The target was a DUF3343 domain-containing protein from unclassified Adlercreutzia.

Target sequence: MSTYVIAFESTHAAMAASKTLASGSVDFQTIPVPTAISAGCGIAVKFDAPDPEEVLARIFGAKRDTGLASLYRAAGDKTYERVCAL

Starting minibinder sequence: MTLEEIANIAIDKVEQGLSEEDILKEIKKYKVDEEDDSAAYQAIREKNGKYIMALVLYRDGVLSLYVEN

Backbone model:
């Protein structure tokens, strides 16, 4: 079980993702993007899962690495490791 | 007032047909009970087979609102 954060290029993308997750009864949180990930203002989606792929497939399907979002994994006290482009 | 309470008020006003700009003007009047430098809360509601959403973001003393109808 790990904590994941998806950082989006825009707030609209984050809200669209949130809508998709809510429709599928996925447990998630909308959070301000952590400053460790980005110095700017923004919205991220946080969720806990043993494997992020089911959540990613629900939001992004098979199309990844579009430059519109990035996946991070919590690595300790307020730290994150970038996992991949989405 | 908590961000959850503010978001619930905001989404009620989305249902009433108020614009994002008008809703923001109203909710900015509330005192935000938040100890951290930043926080967010999203309210989501199903209405007539469609989802509506209100997201409030509080960062560095500034309250922001994003809605989808």
């Amino acid at each position: 079980m790990s904590t994941y954060v998806i950082a989006f290029e825009s707030t609209h993308a984050a809200m669209a993702a949130s809508k998709t997750l809510a429709s599928g009864s996925v447990d998630f949180q909308t959070i301000p993007v952590p400053t460790a990930i980005s110095a700017g203002c923004g919205i991220a989606v946080k969720f806990d899962a043993p494997d992020p792929e089911e959540v990613l497939a629900r939001i992004f399907g098979a199309k990844r690495d579009t430059g519109l979002a990035s996946l991070y994994r919590a690595a300790g006290d307020k730290t994150y490791e970038r996992v991949c482009a989405l | 007032m908590t961000l959850e309470e503010i978001a619930n008020i905001a989404i009620d006003k989305v249902e009433q047909g108020l614009s994002e700009e008008d809703i923001l003007k109203e909710i900015k009047k509330y005192k935000v009970d938040e100890e951290d430098d930043s926080a967010a809360y999203q309210a989501i509601r199903e209405k007539n087979g469609k989802y509506i959403m209100a997201l409030v973001l509080y960062r560095d003393g500034v309250l922001s609102l994003y809605v989808e109808n």

All structures and effects on binding are computed predictions, presumably reasonable but never measured.

The first step combined Ala40→Phe and Arg59→Lys in the binder. Ala40, on the first strand, had rested against target Ile31 and Pro32, and Arg59, on the second, against target Cys41. The pair was predicted to leave the binder attached less tightly, so the starting design remained the current lead. The variant could not be placed reliably on the target. A phenyl ring may have been too large for the alanine's space, but the two changes were not tested separately.

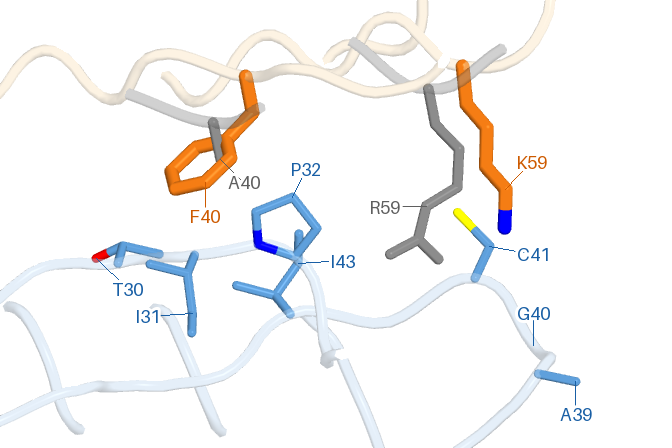
Ala40→Phe and Arg59→Lys near target Ile31, Pro32 and Cys41, with old side chains in gray, new ones in orange and target residues in blue. Here and below, any dashes link polar atoms that lie close in one sampled model; some don't hold up in repeat predictions, and the text doesn't count them.

Step 2 paired Ala40→Lys, beside target Ile31 and Pro32, with Tyr51→Leu, where the tyrosine had touched target Lys19 and Ser23. Grafting these onto the current lead loosened its predicted grip, and both were dropped. No dependable bound structure emerged. Burying a long, charged side chain at position 40 or losing the broad ring at 51 could each have been costly.

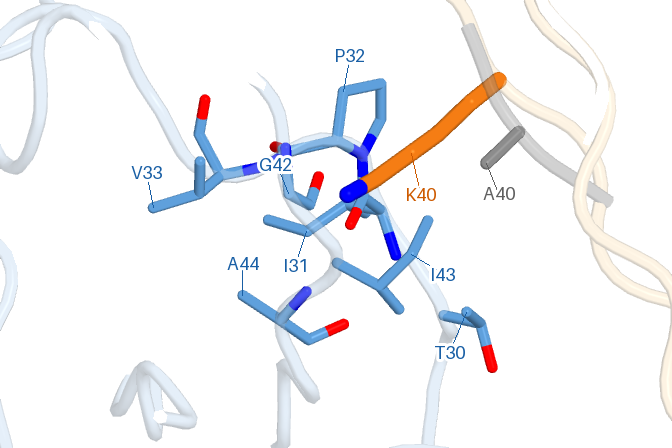
Ala40→Lys, superimposed on the earlier design's pose, near target Thr30, Ile31 and Pro32.

Step 3 introduced Tyr66→Phe on the binder's third strand, where the tyrosine lay against target Thr11 and Met15. With this change, predicted binding stayed about where it was, and the current lead was retained. Phenylalanine touched the same helical residues, suggesting that the ring mattered more than its hydroxyl.

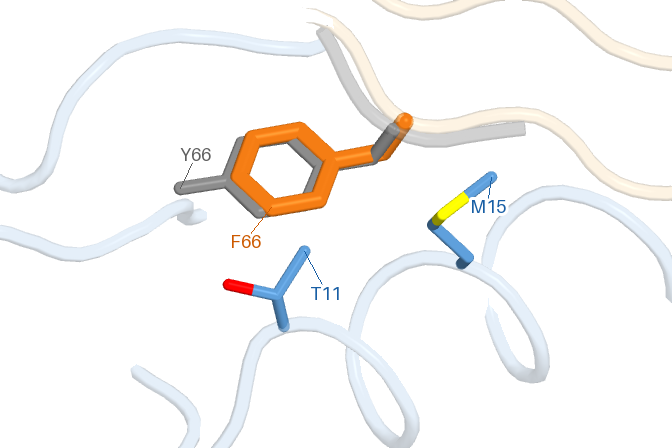
Tyr66→Phe beside target Thr11 and Met15.

Step 4 combined Gln42→Glu and Glu68→Ser. Binder Gln42, on the first strand, had hydrogen-bonded to target Ser18 and Thr30, while Glu68, on the third, had formed a salt bridge with target Lys19. Were both adopted, the target was expected to be held far more tightly, and this variant became the current lead. Glu42 kept the hydrogen bonds and also packed against target Thr30, which binder Leu55 ceased to touch. Ser68 gave up the salt bridge and only grazed target Met15. A carboxylate may have accepted hydrogen bonds from the target's hydroxyls more strongly than an amide, although neither change could be credited alone.

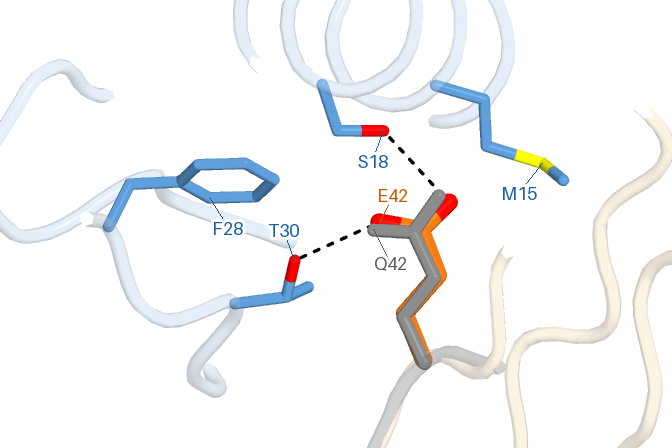
Gln42→Glu among target Met15, Ser18, Phe28 and Thr30.

Step 5 applied Tyr66→Phe in this new background, where the tyrosine still contacted target Thr11 and Met15. The binder was predicted to hold on about as tightly as before, and the change was not kept. The ring's contacts were preserved, again implying little role for the hydroxyl.

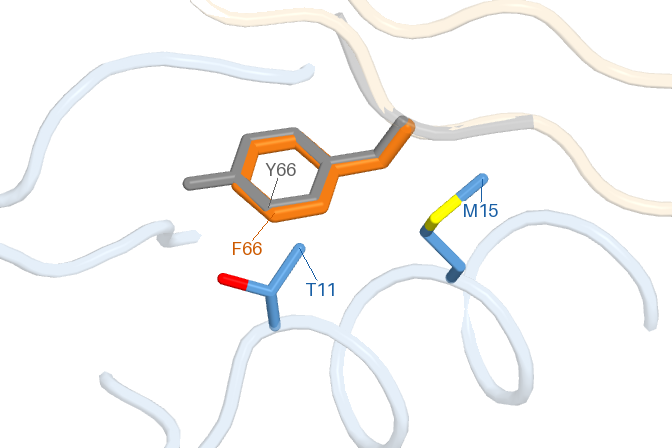
Tyr66→Phe with target Thr11 and Met15.

Step 6 joined Met53→Tyr to Tyr66→Thr. Binder Met53, on the second strand, had packed against target Met15 and Lys19, and Tyr66 against target Thr11 and Met15. Adding both to the current lead greatly weakened its modelled grip, and they were discarded. The binding arrangement was too uncertain to interpret. Crowding at position 53, loss of the ring at 66, or both may have spoiled the fit around target Met15.

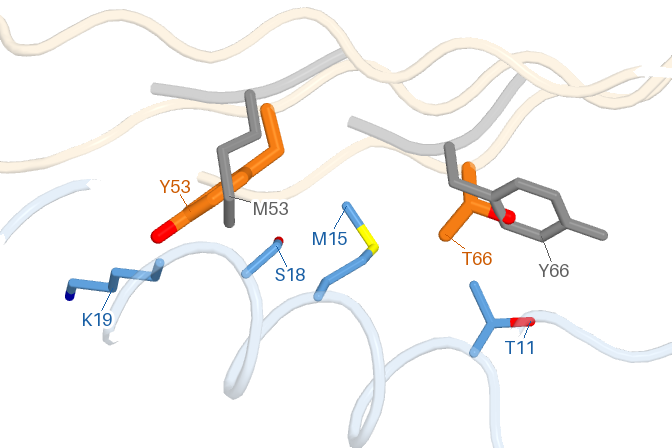
Met53→Tyr and Tyr66→Thr near target Thr11, Met15, Ser18 and Lys19.

Step 7 made Ile44→Met on the binder's first strand, where isoleucine had touched target Ala22. Here, computed binding got worse, so isoleucine stayed. Methionine reached target Ser18 and Lys19 as well as Ala22, so the contacts did not explain the result. Possibly the stiffer, β-branched isoleucine suited the strand better.

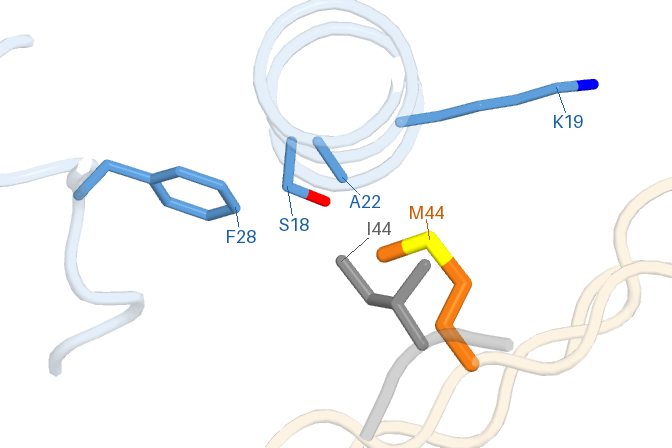
Ile44→Met near target Ser18, Lys19, Ala22 and Phe28.

Step 8 made Met53→Gln, replacing the side chain that lay against target Met15 and Lys19. With it adopted, the target was expected to be held more tightly, and the variant became the current lead. Glutamine preserved that packing and added hydrogen bonds to target Ser18 and the backbone of target Met15. It probably fitted because it offered roughly methionine's reach with a polar tip suited to this part of the helix.

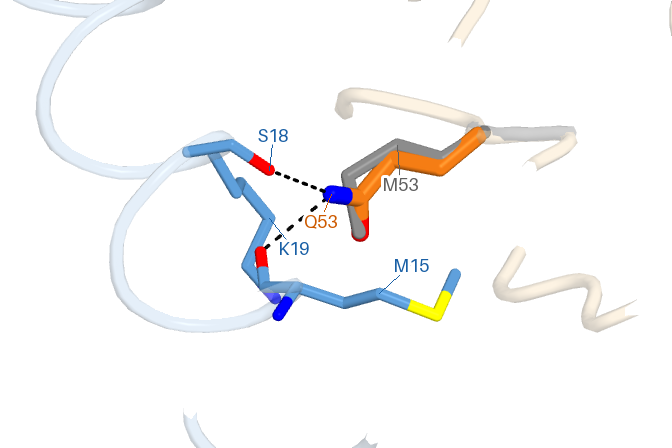
Met53→Gln beside target Met15, Ser18 and Lys19.

Step 9 introduced Arg59→His, where arginine had leaned on Cys41 in a target loop. This was predicted to leave the binder attached more tightly, and it was carried into the current lead. Histidine touched the same cysteine, so the contacts offered no clear explanation. A compact, largely neutral ring may have been easier to settle there than a long, charged chain.

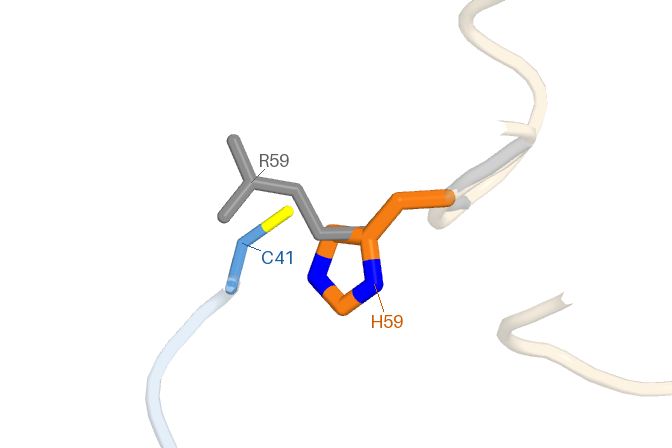
Arg59→His beside target Cys41.

Step 10 combined Glu42→Asn and Tyr66→Phe. The glutamate had hydrogen-bonded to target Ser18 and Thr30, and the tyrosine had covered target Thr11 and Met15. Grafting the pair onto the current lead loosened its predicted hold, and neither was kept. Phe66 retained the ring's contacts, whereas Asn42 touched target Thr30 without either hydrogen bond. Binder Gln53 also lost its bond to target Ser18 and its packing against target Lys19. These losses pointed to the shorter asparagine as the likelier cause.

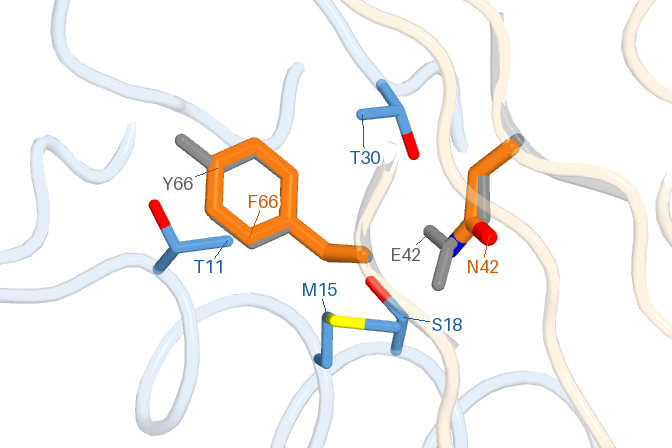
Glu42→Asn and Tyr66→Phe near target Thr11, Met15, Ser18 and Thr30.

Step 11 paired Ala39→Lys with Tyr66→Phe. Binder Ala39 had only brushed target Pro32, while Tyr66 sat against target Thr11 and Met15. For this pair, modelled binding stayed roughly where it was, and the current lead stood. Lys39 remained just as marginal and Phe66 kept its partners, suggesting that position 39 lay largely outside the interface.

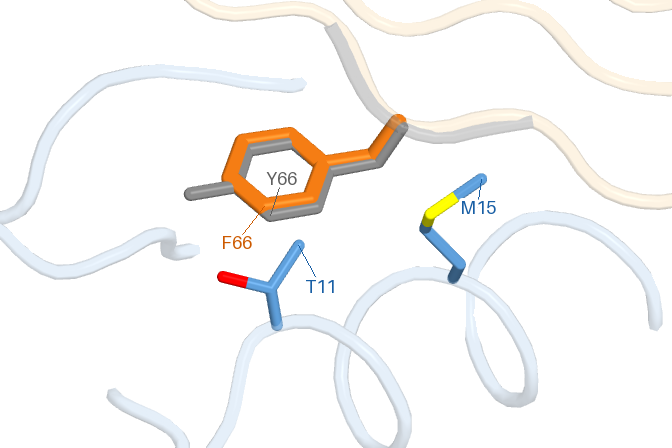
Tyr66→Phe next to target Thr11 and Met15.

Step 12 combined Glu42→Lys and Ile44→Ala. The glutamate had bonded to target Ser18 and Thr30, and the isoleucine by now touched target Ser18 and Ala22. Were these adopted, the target was expected to be held far more weakly, so they were rejected. No trustworthy complex was obtained. Lysine's charged tip cannot accept hydrogen bonds and alanine offers less packing surface, so either could have contributed.

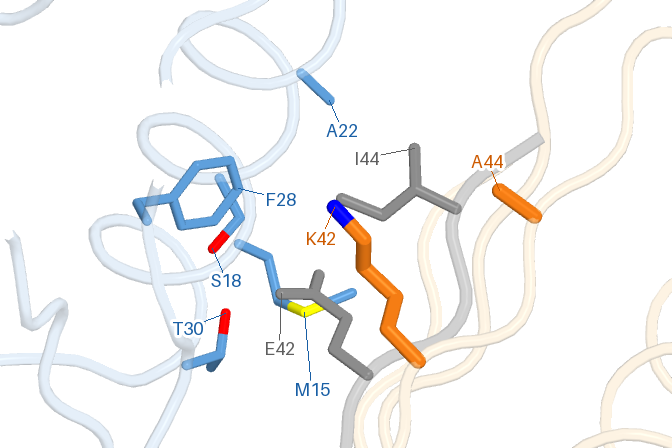
Glu42→Lys and Ile44→Ala near target Ser18, Ala22, Phe28 and Thr30.

Step 13 made Glu42→Asn alone, replacing the hydrogen-bond partner of target Ser18 and Thr30. The binder was predicted to attach less tightly, and glutamate was retained. As in step 10, asparagine merely packed against target Thr30, and binder Gln53 lost its bond to target Ser18 and its contact with target Lys19. This change was thus sufficient for a decline, and it suggested that Glu42 helped to position Gln53 on the neighbouring strand.

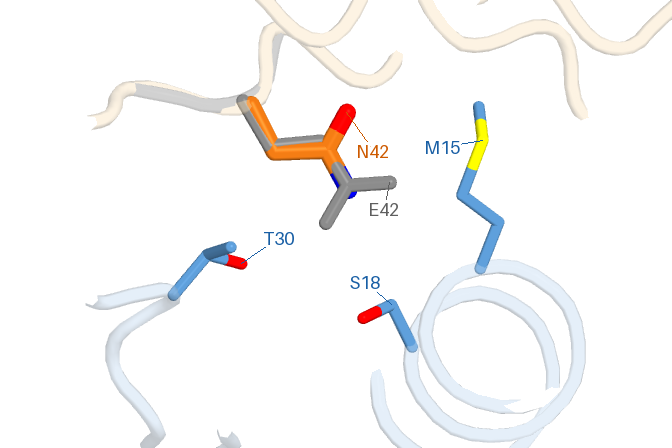
Glu42→Asn among target Met15, Ser18 and Thr30.

Step 14 applied Tyr66→Phe by itself to the ring facing target Thr11 and Met15. Placing it on the current lead left the computed grip essentially unchanged, and tyrosine stayed. The same contacts persisted, consistent with either aromatic ring serving this patch.

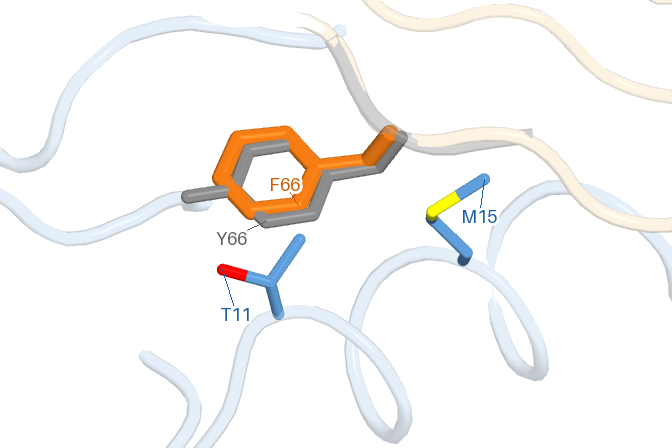
Tyr66→Phe alongside target Thr11 and Met15.

Step 15 combined Ser38→Ala and Glu42→Lys. Binder Ser38, on the first strand, had rested on target Pro32, and Glu42 had linked target Ser18 and Thr30. When it came to this pair, predicted binding got much worse, and the current lead was kept. The variant's position on the target was unresolved. Both variants carrying Lys42 had fared very poorly, which cast suspicion on the charge reversal, although it was never tested alone.

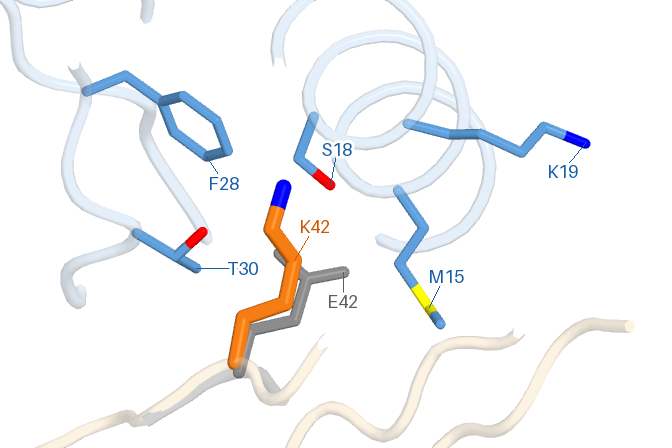
Glu42→Lys, superimposed on the earlier design's pose, near target Ser18, Lys19 and Thr30.

Step 16 paired Ser38→Tyr, at the contact with target Pro32, with Glu42→Gln, at the hydrogen bonds to target Ser18 and Thr30. With both in place, the target was expected to be held far more weakly, and neither was carried forward. No credible binding mode was found. Tyrosine may have crowded the proline, and restoring glutamine may have undone some of the gain of step 4, but their shares could not be separated.

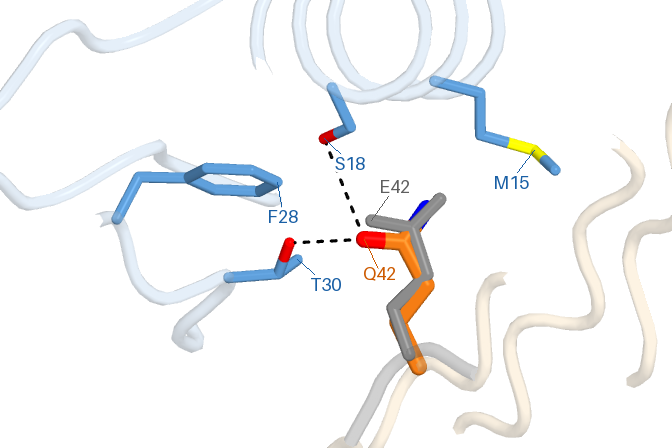
Glu42→Gln among target Met15, Ser18, Phe28 and Thr30.

The best design overall was the one reached in step 9, carrying Gln42→Glu, Met53→Gln, Arg59→His and Glu68→Ser. It was predicted to bind far better than the starting design, and its interface was modelled with confidence.

Final sequence: MTLEEIANIAIDKVEQGLSEEDILKEIKKYKVDEEDDSAAYEAIREKNGKYIQALVLYHDGVLSLYVSN

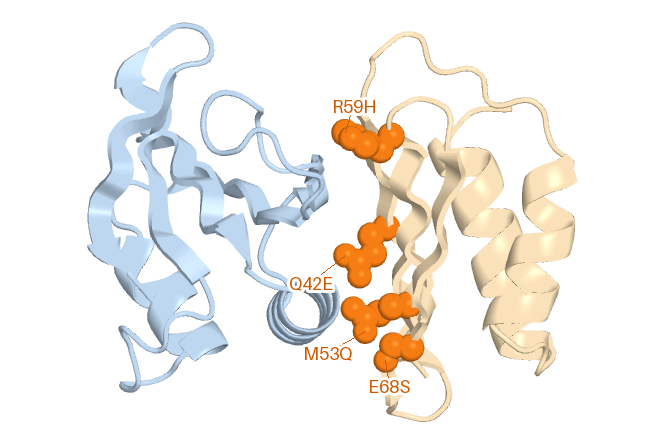
The whole final complex, with the target in pale blue, the binder in pale orange and side chains that differ from the start as orange spheres.

The predictions favored a binder sheet with a polar centre surrounded by close packing. At the centre, they preferred glutamate at position 42, hydrogen-bonding to target Ser18 and Thr30, and glutamine at 53, bonding to target Ser18 and the Met15 backbone. Around these, they favored isoleucine over methionine at 44, histidine over arginine at 59 against target Cys41, and either tyrosine or phenylalanine at 66 over target Thr11 and Met15. The remaining packing came from the binder's small Ser38 and Ala40 at the target's Ile31–Pro32 segment, Tyr51 against target Lys19 and Ser23, and Leu55 against target Met15, Thr30 and Ile43. The salt bridge from binder position 68 appeared dispensable, at least alongside Glu42.

The changes most clearly disfavored on their own were asparagine at binder position 42 and methionine at 44. On the less certain evidence of paired changes, the predictions also argued against lysine at 42, bulky side chains at 38, 40 or 53, and removal of the aromatic ring at 51 or 66.